# Designing a minibinder against a rubrerythrin domain protein

The target is a rubrerythrin diiron-binding domain-containing protein from an Acidobacteriota bacterium.

Target sequence: MQILTVLSAIESIETSVAKLYEWFSDNFTADREASGFFFRLAMQERSHATMVAFSKGLVRRSPNDFSAIDFDMALVDDLLQTVTDFRTQNPQPSLVQALDFSMAIESHAAEGIHRTTVIQSNPDVSKMINSLAKADHEHFKLLKDYADKVRRRTKIADGMASAS

Starting binder sequence: MKYTPEEQKVLDRAREIFDEGFREGLSLFEIGYRIFRYVLKVPEPTGSFVFAQAIKEIYDPEFLEERRRQ

Folding the sequences together gives this model.
């Protein structure tokens, strides 16, 4: 599989997830913490998409220096469709729904595309791909920590109501 | 957009890399590649976080006109 095909798939994933996080940020404008949280994630995903787009320019200028191991592109299509379906089926998601779905997306099997081994004479593209993989792990951790915080708030509120 | 102090330092350094490359007569792509290599050396997520903004500034015609006057 050509490296440009892999990079285009990665760019599509980053762009789709950025749009999802922008949409969540817009849905939670009454909750400044939630809105700000998703806004910053969206910005990071947009910046990753830009890094991938720039890397495609590097590859086009030196196409013989790159190759990529095969990856199941049906997984990429599944992730992209899953994001679209969620927005259609959940036009007004709760914060917990958004956080749980975001964790599922950040751990989706298509994110394994970063593990595609690339034989390169230019290590900068490989380093960029590894940075995206590390960023996905960090995003999952941030989402999990925030989801746990939100759930603890709900538990406290329910306990106070029951005590009355 | 509000950047953390750490993010702002990386963006400021990227702007310096632009100024240096512009004065050297490098192409916008060559300058962009210098910035790309720089942000990859910065610990994640700070380096990659500001890259889109830095690249946007390179290709902004108004920004380029301001730099030519300096």
């Amino acid at each position: 599989m050509q490296i440009l095909t892999v990079l285009s798939a990665i760019e599509s994933i980053e762009t789709s997830v950025a749009k999802l996080y922008e949409w969540f940020s817009d849905n939670f404008t009454a909750d400044r913490e939630a809105s700000g949280f998703f806004f910053r994630l969206a910005m990071q995903e947009r910046s990753h998409a830009t890094m991938v787009a720039f890397s495609k320019g590097l590859v086009r200028r030196s196409p013989n220096d790159f190759s990529a191991i095969d990856f199941d592109m049906a997984l990429v299509d599944d992730l992209l469709q899953t994001v679209t379906d969620f927005r259609t089926q959940n036009p007004q998601p709760s914060l917990v729904q958004a956080l749980d779905f975001s964790m599922a997306i950040e751990s989706h099997a298509a994110e394994g595309i970063h593990r595609t081994t690339v034989i390169q004479s230019n290590p900068d593209v490989s380093k960029m791909i590894n940075s995206l993989a590390k960023a996905d792990h960090e995003h999952f951790k941030l989402l999990k920590d925030y989801a746990d915080k939100v759930r603890r708030r709900t538990k406290i509120a329910d306990g106070m109501a029951s005590a009355s | 957009m509000k950047y953390t102090p750490e993010e702002q330092k990386v963006l400021d350094r990227a702007r310096e890399i632009f100024d240096e490359g512009f004065r050297e007569g490098l192409s916008l792509f060559e300058i962009g590649y210098r910035i790309f290599r720089y942000v990859l050396k910065v610990p994640e997520p700070t380096g990659s976080f500001v890259f889109a903004q830095a690249i946007k500034e390179i290709y902004d015609p108004e920004f380029l006109e301001e730099r030519r006057r300096q």

Every structure here is computed, and every verdict on binding comes from a prediction, not a measurement.

## Step 1: asparagine in place of Gly32, tyrosine in place of Leu40, arginine in place of Lys41

How does predicted binding change from the reference, the best design so far and for now the starting one?

Decline, and a steep one. No reliable bound arrangement emerges. In the reference, the binder's Leu40, on its second helix, nestles against target Met51, Asp124, Lys127 and Met128, while its Gly32 and Lys41 only graze the target. Larger side chains may crowd this face, but three simultaneous substitutions leave the cause open.

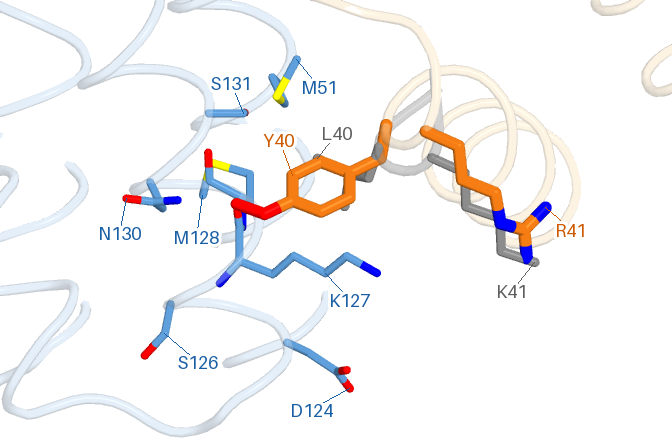
Tyrosine in place of Leu40 and arginine in place of Lys41 near target Met51, Lys127 and Met128, with old side chains gray, new ones orange and target residues blue. Here and below, any dashes link polar atoms that lie close in one sampled model; the text goes by what most predictions agree on, which may be fewer bonds.

## Step 2: lysine in place of Phe29, phenylalanine in place of Tyr33

Are these binder substitutions positive, negative or null for predicted affinity?

Strongly negative. The binder's Phe29 covers target Phe54, Gly57, Leu58 and Arg61, whereas lysine hardly reaches Phe54. The new Phe33 takes over that patch but, lacking a hydroxyl, gives up tyrosine's hydrogen bond to target Asp124. One ring apparently cannot do the work of two.

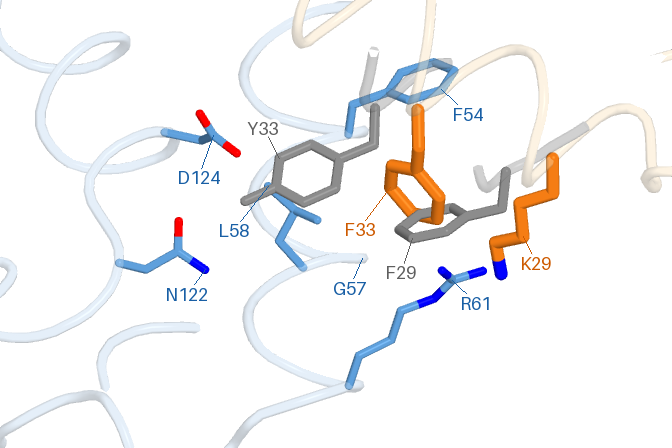
Lysine in place of Phe29 and phenylalanine in place of Tyr33, with target Phe54, Leu58, Arg61 and Asp124.

## Step 3: tyrosine in place of Phe49, serine in place of Ala52

How is this pair expected to change binding?

It erodes binding badly. On the binder's third helix, Tyr49 keeps phenylalanine's contacts with target Met43 and Gln44 and trades packing on Arg40 for a hydrogen bond to its backbone. Binder Ser52 still touches target Ser47 but loses alanine's backbone hydrogen bond there and its contact with Thr50. Hydroxyls are costly to pull out of water, which may contribute.

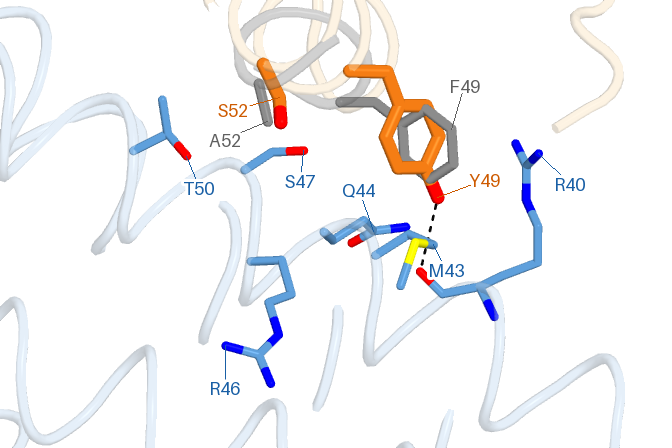
Tyrosine in place of Phe49 and serine in place of Ala52, with target Arg40, Met43, Ser47 and Thr50.

## Step 4: leucine in place of Phe29, serine in place of Tyr33, tyrosine in place of Ile55

Is this variant predicted to be the better binder?

No, it is predicted to be worse. Binder Leu29 retains only target Phe54 and Arg61, and Ser33 is too short to pack well or reach Asp124. Binder Tyr55 adds target Phe54 to its Thr50 contact, seemingly too little to replace two rings. The salt bridge from binder Glu7 to target Arg40 also goes.

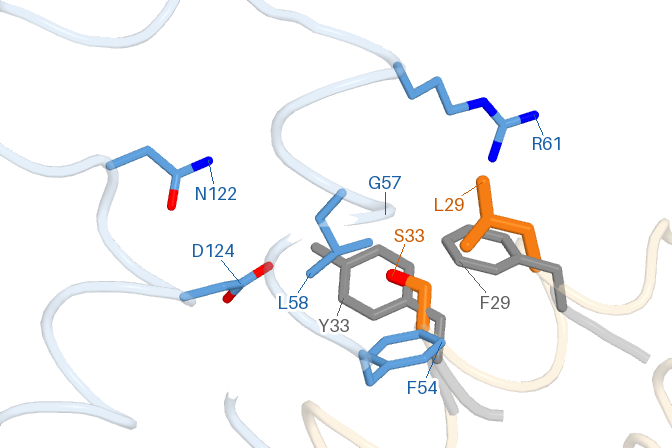
Leucine in place of Phe29 and serine in place of Tyr33, with target Phe54, Leu58 and Arg61.

## Step 5: glutamine in place of Phe36, tyrosine in place of Leu40

What verdict describes the predicted effect on binding?

Collapse. The model cannot place this binder with confidence. Its Phe36 normally sits amid target Met51, Phe54, Leu58, Asp124 and Met128, a mostly greasy site that should suit a polar amide poorly. Tyrosine at 40 also appears in step 1, however, so either substitution could be responsible.

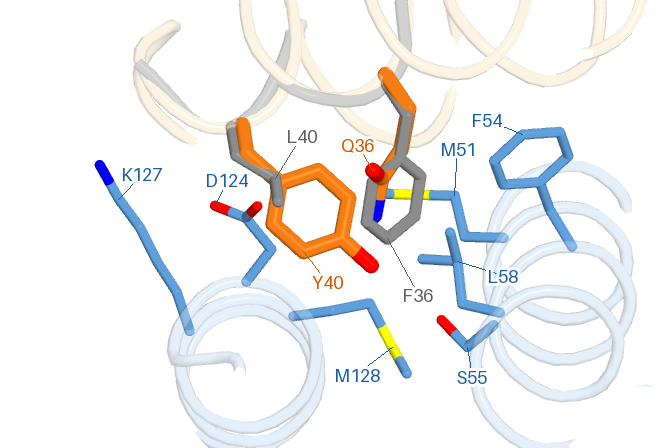
Glutamine in place of Phe36 and tyrosine in place of Leu40, laid onto the earlier design's pose beside target Met51, Phe54 and Met128.

## Step 6: arginine in place of Glu44, histidine in place of Phe49

Does the pair rate as positive, negative or null for computed affinity?

Negative, by a wide margin. Yet the binder's loop gains contacts: where Glu44 merely rests on target Ser131, arginine hydrogen-bonds to it, touches Lys134 and Ala135, and forms a salt bridge with Glu138. Binder His49 leaves target Arg40 and Met43, keeping Gln44 and adding a backbone hydrogen bond to Ser47. Exposed polar bonds compete with water and may earn little, but the contacts do not clearly explain the drop.

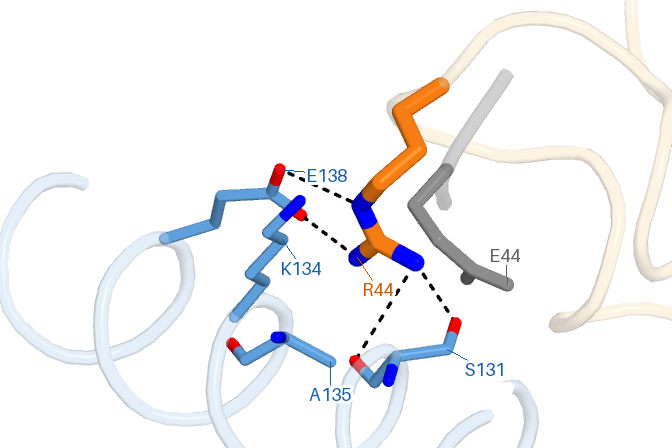
Arginine in place of Glu44, with target Ser131, Lys134, Ala135 and Glu138.

## Step 7: glutamate in place of Phe29, tyrosine in place of Arg37, valine in place of Ile55

What should these substitutions do to binding, according to the model?

They weaken it sharply. Binder Glu29 exchanges the ring's broad packing for a salt bridge with target Arg61, and binder Tyr33 and Phe36 both lose target Asp124. New contacts from binder Tyr37 to target Leu58 and binder Val55 to target Phe54 do not compensate. A charge pair seems a poor substitute for covering nonpolar surface.

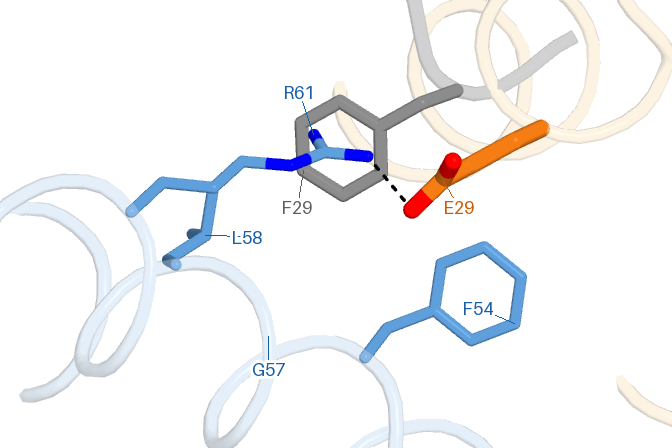
Glutamate in place of Phe29, with target Phe54, Leu58 and Arg61.

## Step 8: histidine in place of Phe29, histidine in place of Phe36, leucine in place of Arg37

Does the prediction make this variant a better binder than the reference?

No, a far worse one, with no dependable docked structure. Both binder phenylalanines lie against target Phe54 and Leu58, and binder Arg37 against target Asp124. Histidine keeps a flat ring but is smaller and more polar, so ring shape alone is probably insufficient.

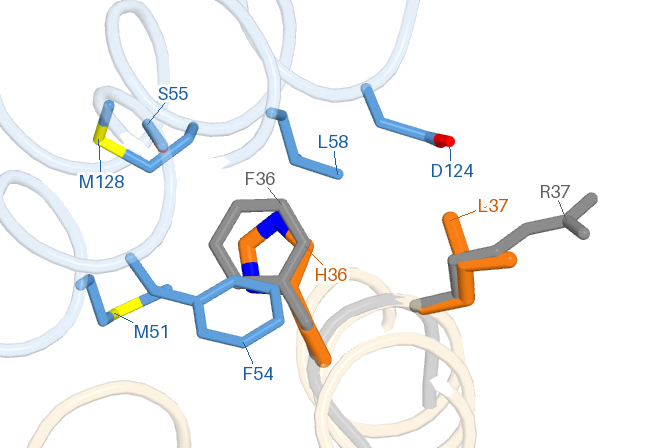
Histidine in place of Phe36 and leucine in place of Arg37, laid onto the earlier design's pose beside target Phe54, Leu58 and Asp124.

## Step 9: isoleucine in place of Phe29, alanine in place of Pro45, histidine in place of Ser48

What happens to modelled binding?

Decline. Binder His48 keeps serine's contacts with target Ser47, His48 and Met51 and adds a hydrogen bond to Ser131, while position 45 stays marginal. Binder Ile29, however, only brushes target Phe54, and that lost coverage plausibly outweighs the gain.

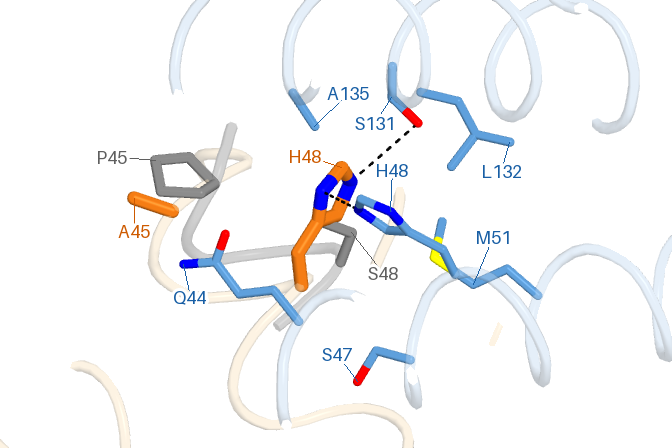
Histidine in place of Ser48 and alanine in place of Pro45, with target Gln44, His48, Met51 and Ser131.

## Step 10: methionine in place of Phe51, isoleucine in place of Ala52, histidine in place of Ile55

Is the expected effect on affinity positive, negative or null?

Heavily negative, and the complex becomes too uncertain to interpret. In the reference, all three binder residues meet target Thr50, with Phe51 also covering target Met51 and Phe54. Losing that ring while enlarging the close-set Ala52 may spoil the third helix's fit.

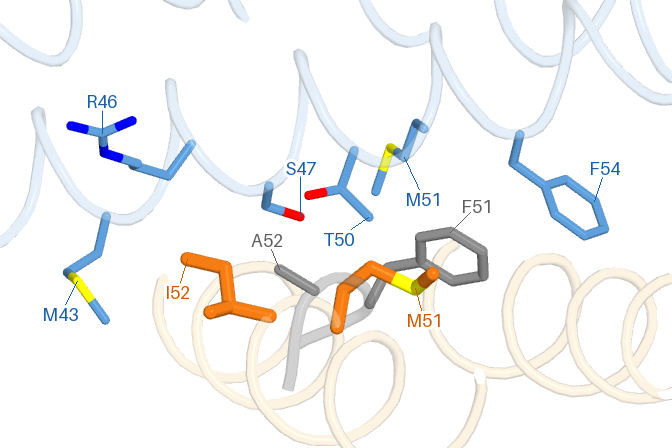
Methionine in place of Phe51 and isoleucine in place of Ala52, with target Ser47, Thr50, Met51 and Phe54.

## Step 11: aspartate in place of Tyr33, aspartate in place of Phe36

Briefly, how does this pair alter predicted binding?

It erodes binding severely, leaving no trustworthy complex. Both binder rings ordinarily touch target Phe54, Leu58 and Asp124. Short carboxylates would leave the nonpolar surface uncovered and probably repel Asp124 as well.

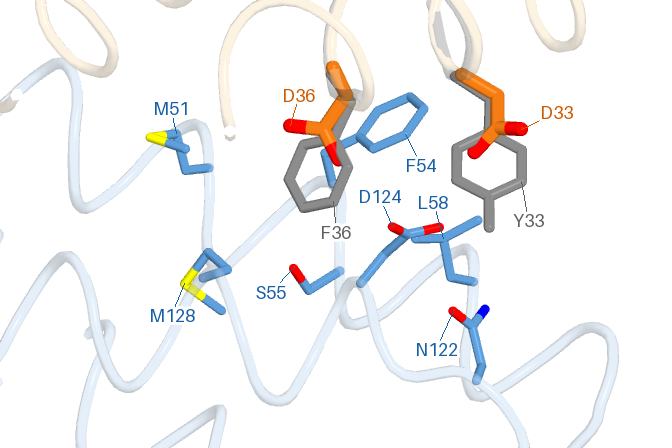
Aspartate in place of both Tyr33 and Phe36, laid onto the earlier design's pose beside target Phe54, Leu58 and Asp124.

## Step 12: glutamine in place of Glu44, threonine in place of Ile55

Is this variant expected to bind better?

No, it is predicted to be comparable, so the reference stays. Binder Gln44 gains a hydrogen bond to target Ser131 and contact with Ala135, while binder Thr55 slips almost clear of target Thr50. Binder Glu7 and Phe49 both lose target Arg40. The gains and losses may cancel, or each may matter little.

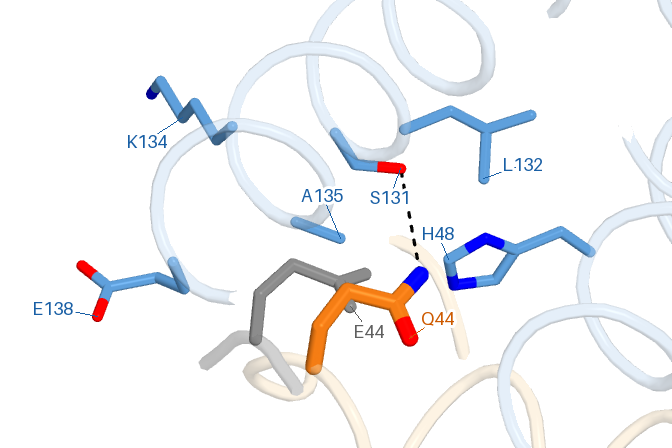
Glutamine in place of Glu44, with target His48, Ser131 and Ala135.

## Step 13: leucine in place of Tyr33, leucine in place of Phe36, threonine in place of Ser48

Which word sums up the computed consequence for binding?

Decline, on a large scale. The binder's two leucines still touch target Phe54, but neither reaches Leu58 or Asp124, and Leu36 also misses Met128. Binder Thr48 loses the hydrogen bond to target His48. Being hydrophobic appears insufficient here without the reach of the rings.

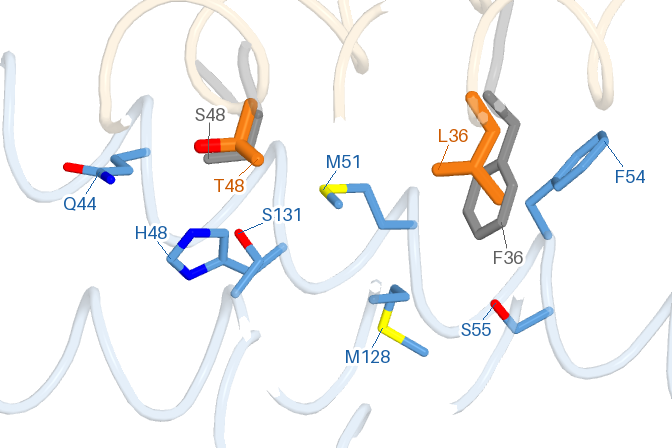
Leucine in place of Phe36 and threonine in place of Ser48, with target His48, Met51, Phe54 and Met128.

## Step 14: aspartate in place of Phe29, leucine in place of Arg37

For predicted affinity, are these substitutions positive, negative or null?

Very negative. Binder Leu37 still meets target Asp124, though without arginine's complementary charge, and binder Asp29 scarcely touches target Phe54. Binder Tyr33 also stops packing against target Phe54 and Asp124, suggesting that the neighboring rings support each other.

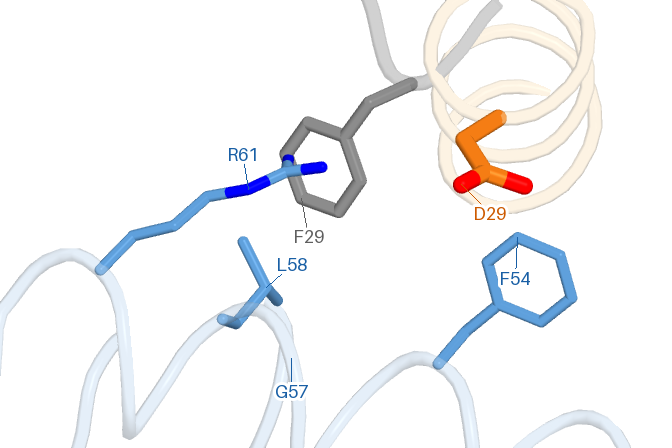
Aspartate in place of Phe29, with target Phe54, Leu58 and Arg61.

## Step 15: glutamate in place of Ser27, isoleucine in place of Phe49

How does the model expect this pair to change binding?

It boosts binding, and the variant becomes the reference. Binder position 27, in a loop, has no lasting target contact either way. Binder Ile49 only skims target Met43, Gln44 and Ser47, but binder Val39 now packs on target Met51, and binder Ser48 on target Ser47. A smaller nonpolar side chain may let the binder settle better, unlike the polar rings tried at 49, although Glu27 could share the credit.

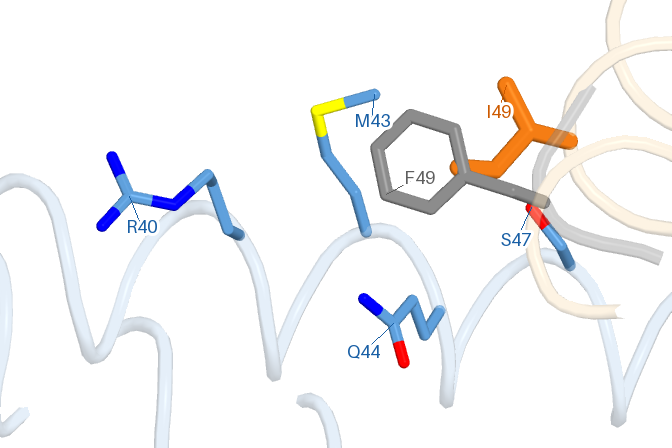
Isoleucine in place of Phe49, with target Arg40, Met43, Gln44 and Ser47.

## Step 16: leucine in place of Phe29, tyrosine in place of Gly32, isoleucine in place of Leu40

Is this variant predicted to outdo the new reference?

No, it is predicted to be much worse, with no convincing placement on the target. The binder loses its ring at 29, gains bulk where Gly32 skirts target Phe54, and changes the branching of the side chain facing target Asp124, Lys127 and Met128. Any of these could upset the second helix's fit.

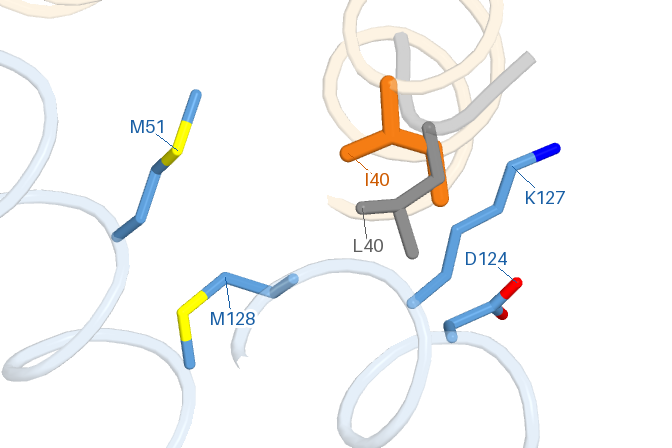
Isoleucine in place of Leu40, with target Asp124, Lys127 and Met128.

## Step 17: arginine in place of Glu27, methionine in place of Phe29, leucine in place of Ala52

What is the forecast for binding?

Decline. Binder Met29 retains only a glancing touch on target Arg61, and binder Tyr33 shifts toward Arg61, losing its hydrogen bond to target Asp124. Binder Leu52 swaps target Thr50 for Arg46, while Arg27 stays out of contact. The missing ring at 29 is again a likely contributor.

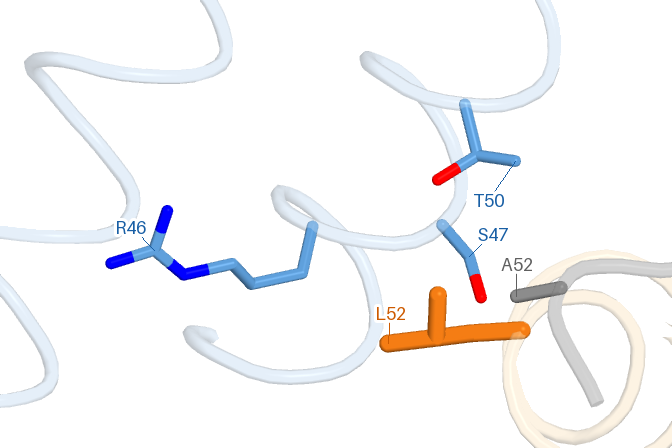
Leucine in place of Ala52, with target Arg46, Ser47 and Thr50.

## Step 18: leucine in place of Phe22, phenylalanine in place of Glu44

Is this pair positive, negative or null for modelled affinity?

Positive, and both substitutions enter the reference. Binder Glu44 only grazes target His48 and Ser131, whereas phenylalanine packs against both and against Met51. Binder Ile49 also settles onto target Met43, though binder Val39 and Ile55 lose contacts. Since binder position 22 lies outside the interface, the new ring is the likelier cause, covering surface that arginine and glutamine at 44 do not.

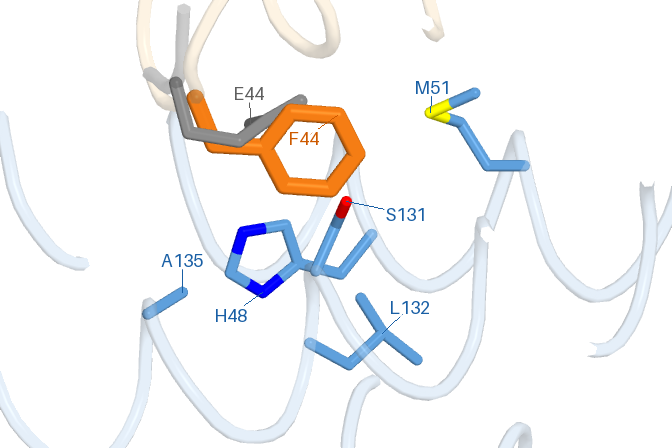
Phenylalanine in place of Glu44, with target His48, Met51 and Ser131.

## Step 19: phenylalanine in place of Tyr3, serine in place of Ala54, valine in place of Leu64

What do these substitutions do to predicted binding?

They strengthen it, and all three are kept. None of these binder positions holds a steady target contact before or after, although binder Ile55 regains target Thr50. A subtle change in the binder's own packing is possible, but the contacts do not explain the gain.

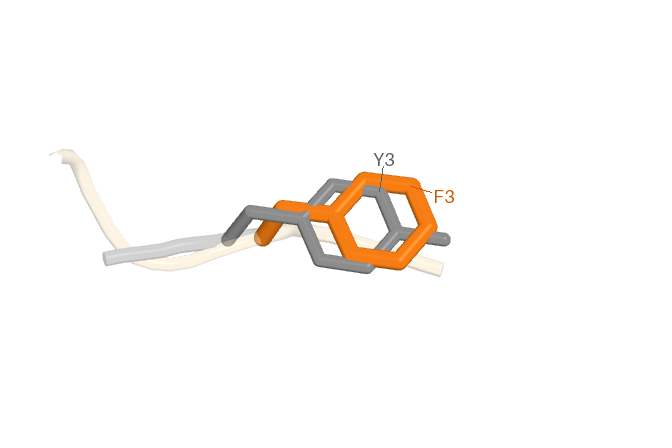
Phenylalanine in place of Tyr3, with no target residue close enough to be drawn.

## The resulting design

The best design combines steps 15, 18 and 19. It is predicted to bind far better than the starting one, through a confidently modelled interface.

Final binder sequence: MKFTPEEQKVLDRAREIFDEGLREGLELFEIGYRIFRYVLKVPFPTGSIVFAQSIKEIYDPEFVEERRRQ

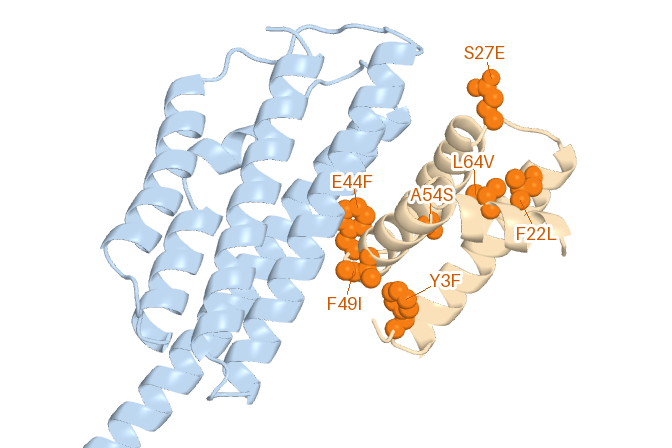
The whole final complex, with the target pale blue, the binder pale orange and side chains that differ from the start as orange spheres.

## What this target wants from a binder

Above all, the predictions favor covering the target's nonpolar patch of Met51, Phe54, Leu58 and Met128. The binder does this with Phe29, Tyr33, Phe36 and Leu40 on its second helix and Phe51 on its third. Tyr33 also hydrogen-bonds to target Asp124, with binder Arg37 alongside. Every variant that alters one of these positions fares worse, though none tests a substitution alone.

Around that core, the predictions favor an aromatic ring at binder position 44 against target His48, Met51 and Ser131, and a compact nonpolar residue at 49 beside target Met43 and Gln44. The small binder residues Ser48 and Ala52 remain against target Ser47, while position 55 seems more tolerant.

They disfavor shrinking the core rings, replacing them with polar or charged groups, and probably adding bulk at binder positions 32, 40 and 52. Extra salt bridges and hydrogen bonds do not make up for lost packing in these models.